The target is a transcription regulator PadR N-terminal domain-containing protein from Cuniculiplasma.

Target sequence: MKGGMLNYWIMRNISEGPLKGADIIKEMSRKSNGRWRPSPGSVYPALSHMEEKGFVKRDNDGRYSITEEGRNEMKKYDDMVKNLIGTENVNDILEETTANLTYIIETFDYSRFDPSKINDMKTKIMVVLEKIKESED

Starting binder sequence: SLGEKEEKELIYIVVKALKEFKAAGDYNPSEKKVVDLVKKKHPQFSTLNVQLVLDQVLRVIKENQ

The two are predicted to dock like this:
């Protein structure tokens, strides 16, 4: 497992309150129903690395807590996911629109279609074509 | 194990899988359904990685509602 997801989920667990490294491992195992029990050999170096970067801090009891910088780092990962969801939403709309147009082309029968909806579609297609042309120029 | 490009690719795949369920009328598909669909189409990704990415995606979606 690359450190990105391990670091993210460690920070997620301690963002709810400080935890010892052993309790972080236990919580990750519990929340995944035993499917993911990262080793101490991966968790403790990840905690040390994040401490060096200022994302977590270790208190006198040996519990790790998230810092403001750590919360910002988690937010960067969440924002990346949100941006990818937004990009996929646009691409999904383009794919669906193309499929629907293909169906209309293959089955076109003016007597089955509402003329006002055909005109609305035509107008919107013309605007989309103009926007594509502007981007290509 | 997963590089940054592969993590981004898996995020797209999971988001697309959730949209397929939504389009079929299933707005709250089980983790098993989503994982099974993703693994069927993309067997190169481990079940654990799909589950971790799914949990992240679902949490982000919930926080934007």
């Amino acid at each position: 497992m690359k450190g990105g997801m391990l670091n993210y989920w460690i920070m997620r667990n301690i963002s709810e309150g400080p935890l010892k490294g052993a309790d972080i491992i236990k919580e990750m195992s519990r929340k995944s129903n035993g499917r993911w029990r990262p080793s101490p050999g991966s968790v403790y170096p990840a905690l040390s690395h994040m401490e060096e970067k200022g994302f977590v801090k270790r208190d006198n009891d040996g519990r790790y807590s998230i810092t403001e910088e750590g919360r910002n780092e988690m937010k960067k990962y969440d924002d990346m996911v949100k941006n990818l969801i937004g990009t996929e939403n646009v691409n999904d709309i383009l794919e669906e629109t193309t499929a629907n147009l293909t169906y209309i082309i293959e089955t076109f029968d003016y007597s089955r279609f509402d003329p006002s909806k055909i005109n609305d579609m035509k107008t919107k297609i013309m605007v989309v074509l103009e926007k594509i042309k502007e981007s290509e120029d | 194990s997963l590089g940054e490009k592969e993590e981004k690719e898996l995020i797209y795949i999971v988001v697309k899988a959730l949209k397929e369920f939504k389009a079929a009328g299933d707005y709250n598909p089980s983790e098993k359904k989503v994982v099974d669909l993703v693994k069927k189409k993309h067997p190169q990704f481990s079940t654990l990685n799909v589950q971790l990415v799914l949990d992240q995606v679902l949490r982000v979606i919930k926080e934007n509602q």

Every structure and binding outcome described here was predicted by computation, and none was measured.

## Mutant 1: K16N/L52K

K16N/L52K was predicted to weaken binding relative to the starting design. Binder K16, in helix 1, had rested against target E88, and L52, in helix 3, against target W36. The mutant could not be placed reliably on the target. Losing a positive charge near glutamate or adding one beside tryptophan might have been responsible.

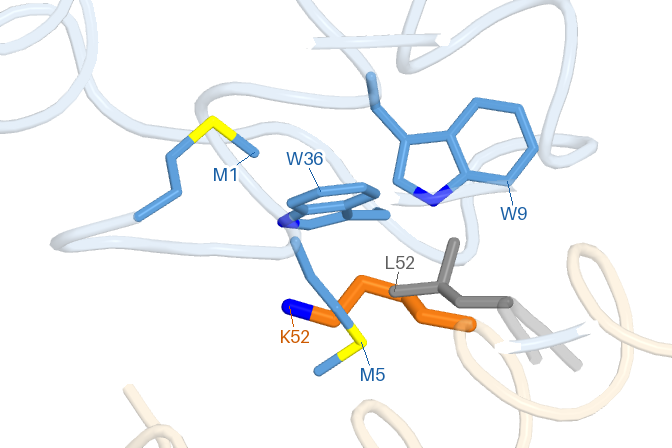
L52K near target M5, W9 and W36, with the old side chain in gray, the new one in orange and target residues in blue. Dashes in these pictures mark polar contacts in a single prediction; the description keeps to bonds found in a majority of the models.

## Mutant 2: V15K/Q56R

With V15K/Q56R, predicted binding was reduced. Binder V15, in helix 1, had touched target I85 and E88, while Q56, in helix 3, had met Y8 and V81. No dependable complex emerged. Long, charged side chains may fit poorly on these largely nonpolar surfaces, although neither mutation was tested alone.

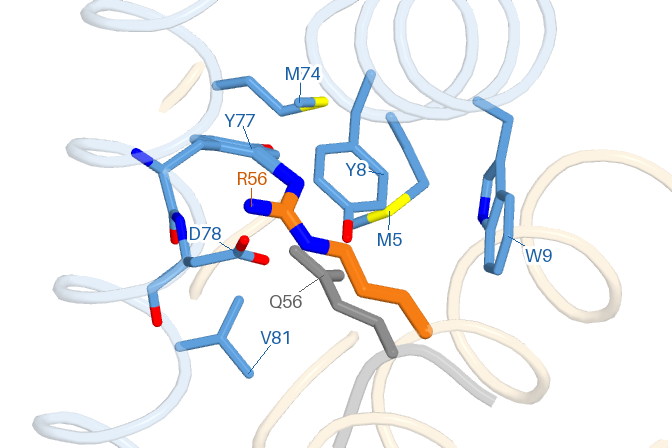
Q56R among target M5, Y8, W9, Y77, D78 and V81.

## Mutant 3: G3D/F21L

G3D/F21L left predicted binding essentially unchanged. Binder position 3 lay in the N-terminal loop and position 21 in helix 1. Neither touched the target consistently before or after mutation, which probably explains the tolerance.

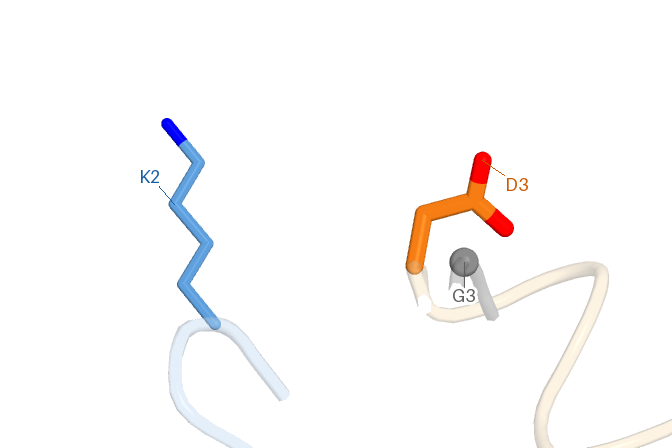
The binder's G3D mutation near target K2.

## Mutant 4: Q56M

Q56M was predicted to improve binding. The methionine kept the glutamine's contacts with target Y8 and V81 and also reached M5. Neighboring binder V57 came against V81, while Q51 eased away from target R35. A flexible, nonpolar side chain apparently suited this hydrophobic patch better than an amide. This mutant became the current lead.

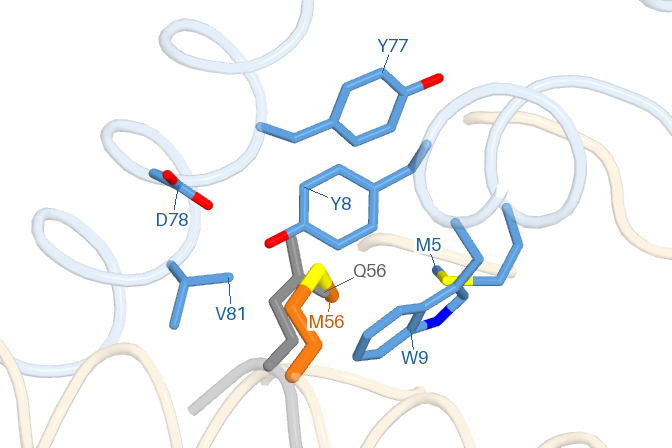
Q56M among target M5, Y8, W9, Y77, D78 and V81.

## Mutant 5: G3D

Adding G3D alone to the current lead made no appreciable difference to predicted binding. Like the glycine, the aspartate found no lasting partner on the target. Binder V15 lost touch with target E88 at no evident cost.

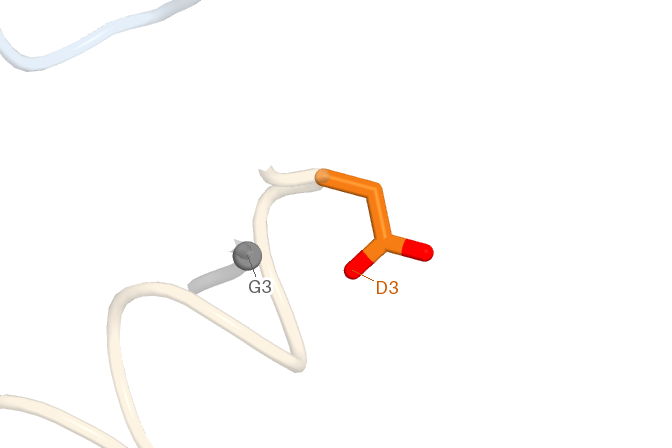
The binder's G3D mutation, with no target residue close enough to be drawn.

## Mutant 6: D55Q

Predicted binding was about the same with D55Q. In binder helix 3, the aspartate had lain against target W9, and the longer, neutral glutamine touched both W9 and W36. Binder V57 meanwhile lost target V81. The negative charge appeared dispensable in this design, and the lead was retained.

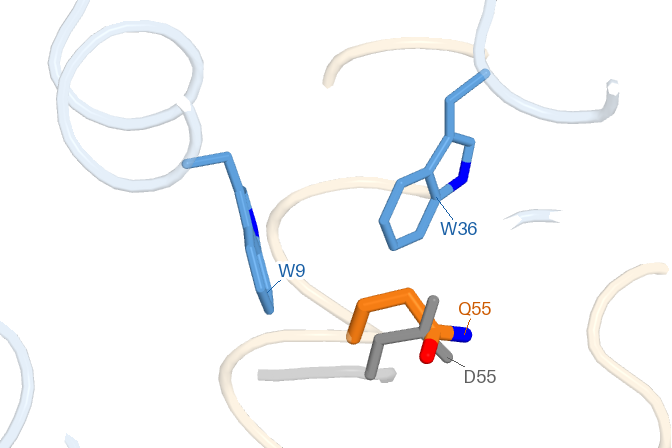
D55Q beside target W9 and W36.

## Mutant 7: Q51H/L52A

Q51H/L52A had little effect on predicted binding. In helix 3, binder Q51 had only grazed target R35, whereas histidine hydrogen-bonded to it, and D55 formed a salt bridge with the same arginine. L52 had contacted target M1, W9 and W36; alanine kept only the packing with M1 and made a backbone hydrogen bond to W9. Polar gains may have offset lost packing. Neither mutation was kept.

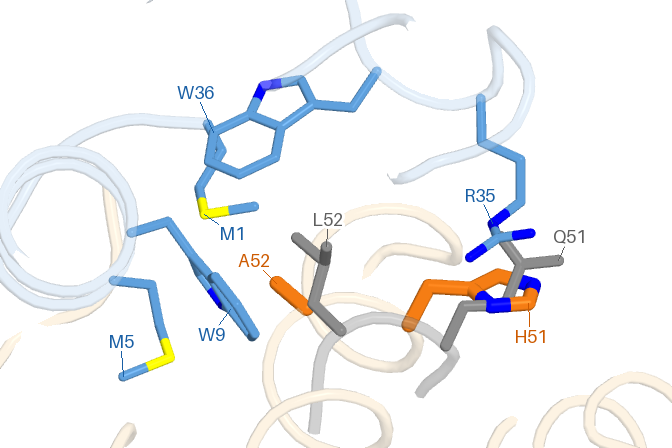
Q51H/L52A near target M5, W9, R35 and W36.

## Mutant 8: R59M

R59M was predicted to be roughly neutral for binding. Binder R59, in helix 3, had sat close to the like-charged target R12. Methionine removed that pairing and lay against Y8, W9 and R12. However, binder I11 lost target V81, and binder E31 lost its salt bridge to R35, perhaps canceling any benefit. The arginine stayed.

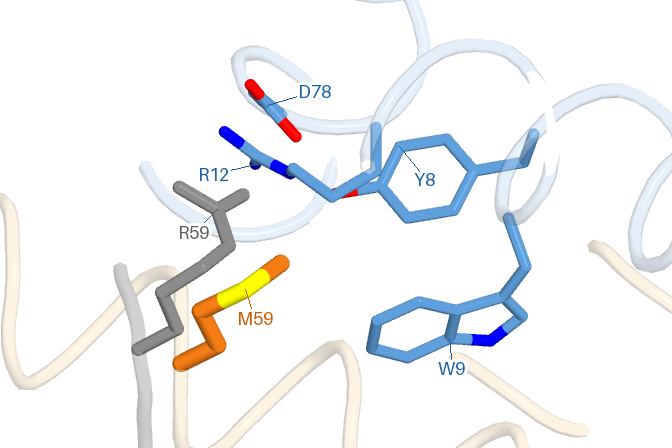
R59M near target Y8, W9, R12 and D78.

## Mutant 9: L52E

L52E was predicted to impair binding. Glutamate retained the leucine's contact with target M1 but gave up W9 and W36. A new salt bridge between binder E63 and target R12 did not compensate. Since alanine had been tolerated alongside Q51H, the cost may have come from placing a charge by the aromatic rings as well as from lost packing.

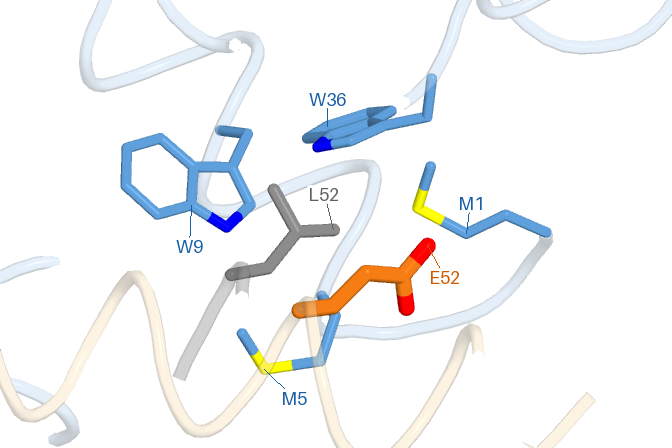
L52E near target M1, M5, W9 and W36.

## Mutant 10: E4D/L52M

With E4D/L52M, predicted binding was improved. Binder M52 preserved the packing with target W9 and W36, exchanged M1 for M5, and made a backbone hydrogen bond to W9. Position 4, in helix 1, had no steady partner as either acid, though nearby binder L2 gained contacts with target E73, Y77 and M80. Methionine's fit against the tryptophans is a plausible cause, but it was not isolated. Both mutations joined Q56M in the current lead.

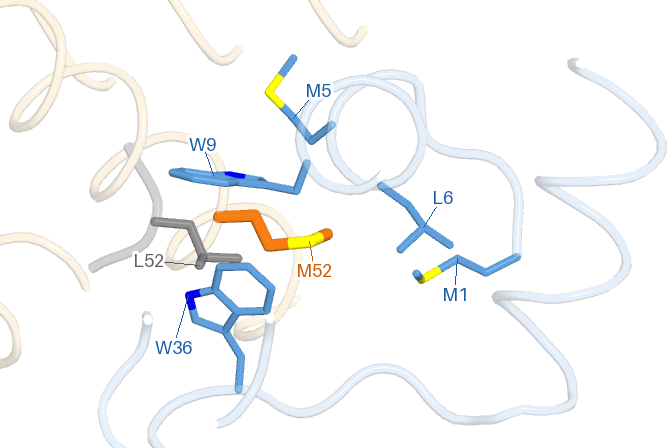
L52M among target M1, M5, L6, W9 and W36.

## Mutant 11: M56S

M56S lowered predicted binding. In the current lead, binder M56 nestled among target M5, Y8, W9, Y77 and V81. Serine offered only a hydrogen bond to W9, and binder L2 also lost its new contacts. A small polar group probably left too much of this hydrophobic patch uncovered.

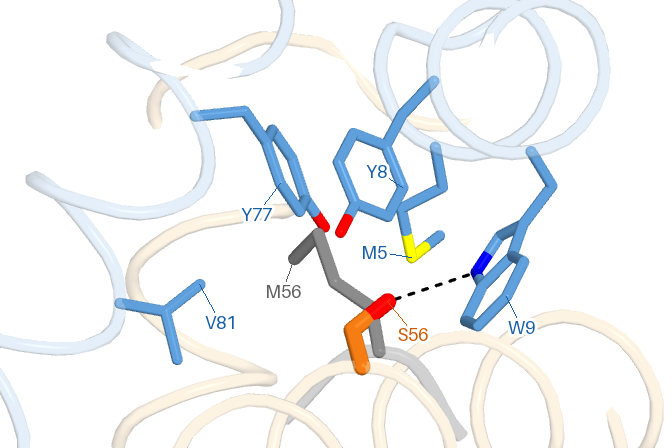
M56S among target M5, Y8, W9, Y77 and V81.

## Mutant 12: Q51M/D55L

Q51M/D55L was predicted to weaken binding. Binder position 51 switched from target W36 to R35. D55 had formed a salt bridge with R35 and a hydrogen bond with W36, and leucine could make neither, keeping only the contact with W9. Given the earlier tolerance of D55Q, this site may favor polarity more than charge, although Q51M could share responsibility.

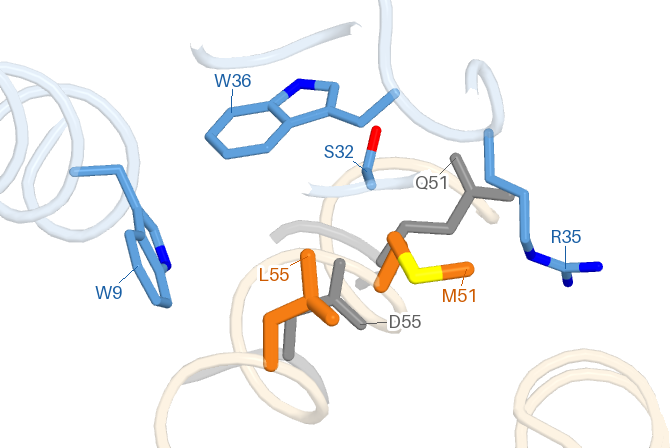
Q51M/D55L near target W9, S32, R35 and W36.

## Mutant 13: M56Q

Restoring the original residue with M56Q reduced predicted binding. The glutamine still touched target M5, Y8 and V81 and hydrogen-bonded to Y8 and D78, but the packing against W9 and Y77 disappeared. As with serine, hydrogen bonds seemed a poor substitute for methionine's broad nonpolar contact.

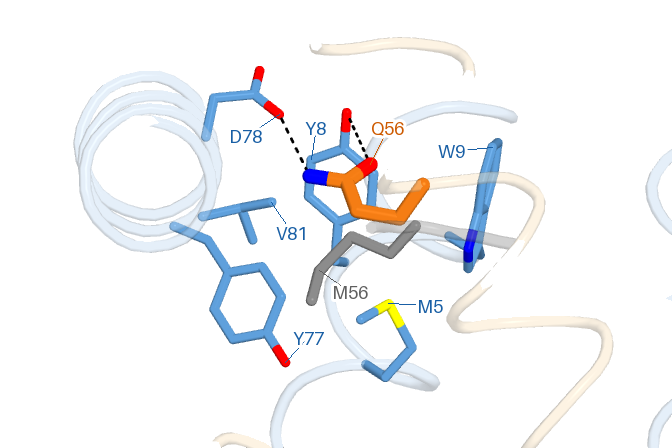
M56Q among target M5, Y8, W9, Y77, D78 and V81.

## Mutant 14: E31W

E31W was predicted to impair binding severely. Binder E31, in helix 2, had formed a salt bridge with R35 in a target loop. With tryptophan, the binder's placement became uncertain. The bridge had also vanished in R59M without penalty, so the bulky ring may have caused further disruption.

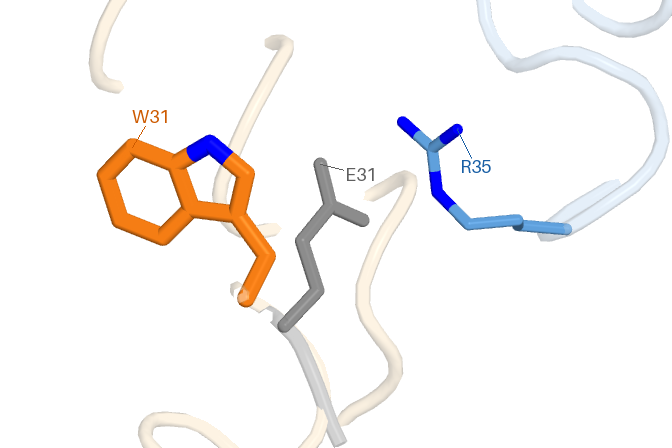
E31W, laid onto the earlier design's pose, beside target R35.

## Mutant 15: Q51E/R59D

For Q51E/R59D, predicted binding was reduced. Binder D59 replaced the like-charge pairing with a salt bridge to target R12, but lost the arginine's packing on W9. Position 51 moved from target W36 to R35 without forming a salt bridge. Complementary charge did not ensure a gain, and the contacts do not reveal which mutation was costly.

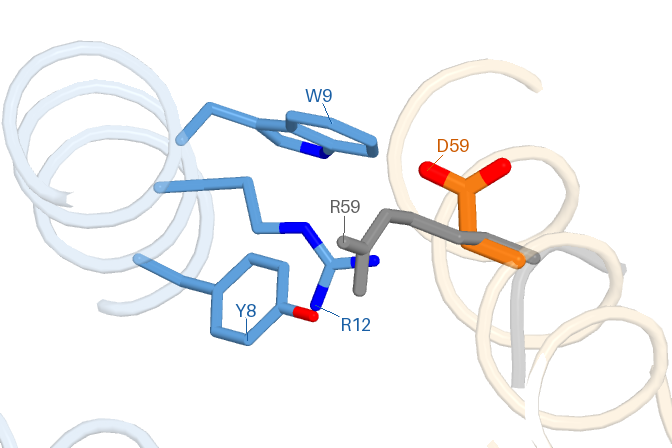
R59D near target Y8, W9 and R12.

## Mutant 16: E7F

E7F was predicted to strengthen binding greatly. Binder E7, in helix 1, had hydrogen-bonded to target Y77 and the backbone of G4. Phenylalanine instead packed against target G4, M5, Y8 and Y77, and the binder shifted. Binder L2 left E73, Y77 and M80 to pack on M5 and pair with its backbone, while S1 hydrogen-bonded to the backbone of target L6. The ring probably extended the hydrophobic cluster around binder M56. This mutant became the current lead.

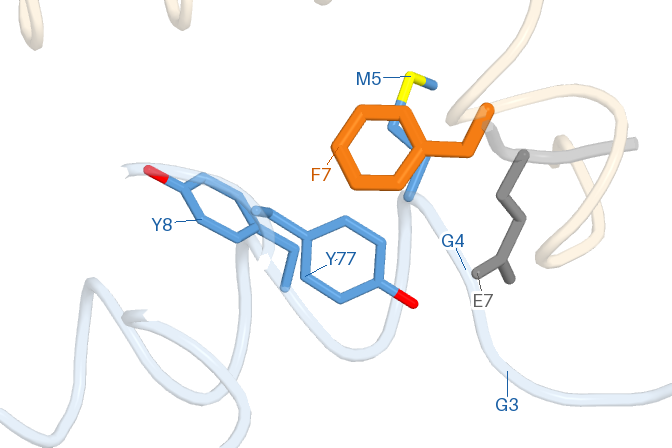
E7F among target G3, G4, M5, Y8 and Y77.

## What the predictions favor

The best design carried E4D/E7F/L52M/Q56M, and its predicted binding was much improved over the start, with a confidently modelled interface.

Final binder sequence: SLGDKEFKELIYIVVKALKEFKAAGDYNPSEKKVVDLVKKKHPQFSTLNVQMVLDMVLRVIKENQ

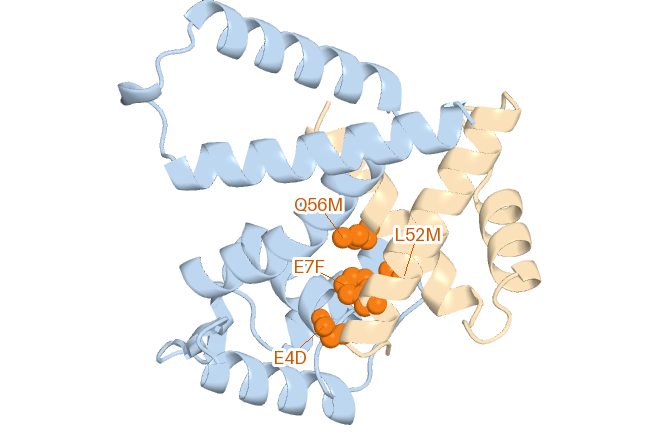
The final complex, with the target in pale blue, the binder in pale orange and side chains that differ from the start as orange spheres.

The predictions favor covering the target's hydrophobic surface at M5, Y8, W9, W36, Y77 and V81 with sizeable nonpolar side chains. Phenylalanine at binder position 7 and methionine at 56 have the most direct support. Methionine at 52 also fits, though it arrived together with D4, which hydrogen-bonded to target Y77 in the final model. Binder I11, Y12, V15, V60 and I61 continued the packing along the target helix from D78 to I85.

Around target R35, the predictions favor keeping glutamate at binder position 31 and a polar residue at 55. They argue against a charge at 52, serine or glutamine at 56, and tryptophan at 31. Removing the like-charge pairing between binder R59 and target R12 brought no predicted benefit in the mutants tried, and extra hydrogen bonds or salt bridges were not a dependable replacement for close nonpolar packing.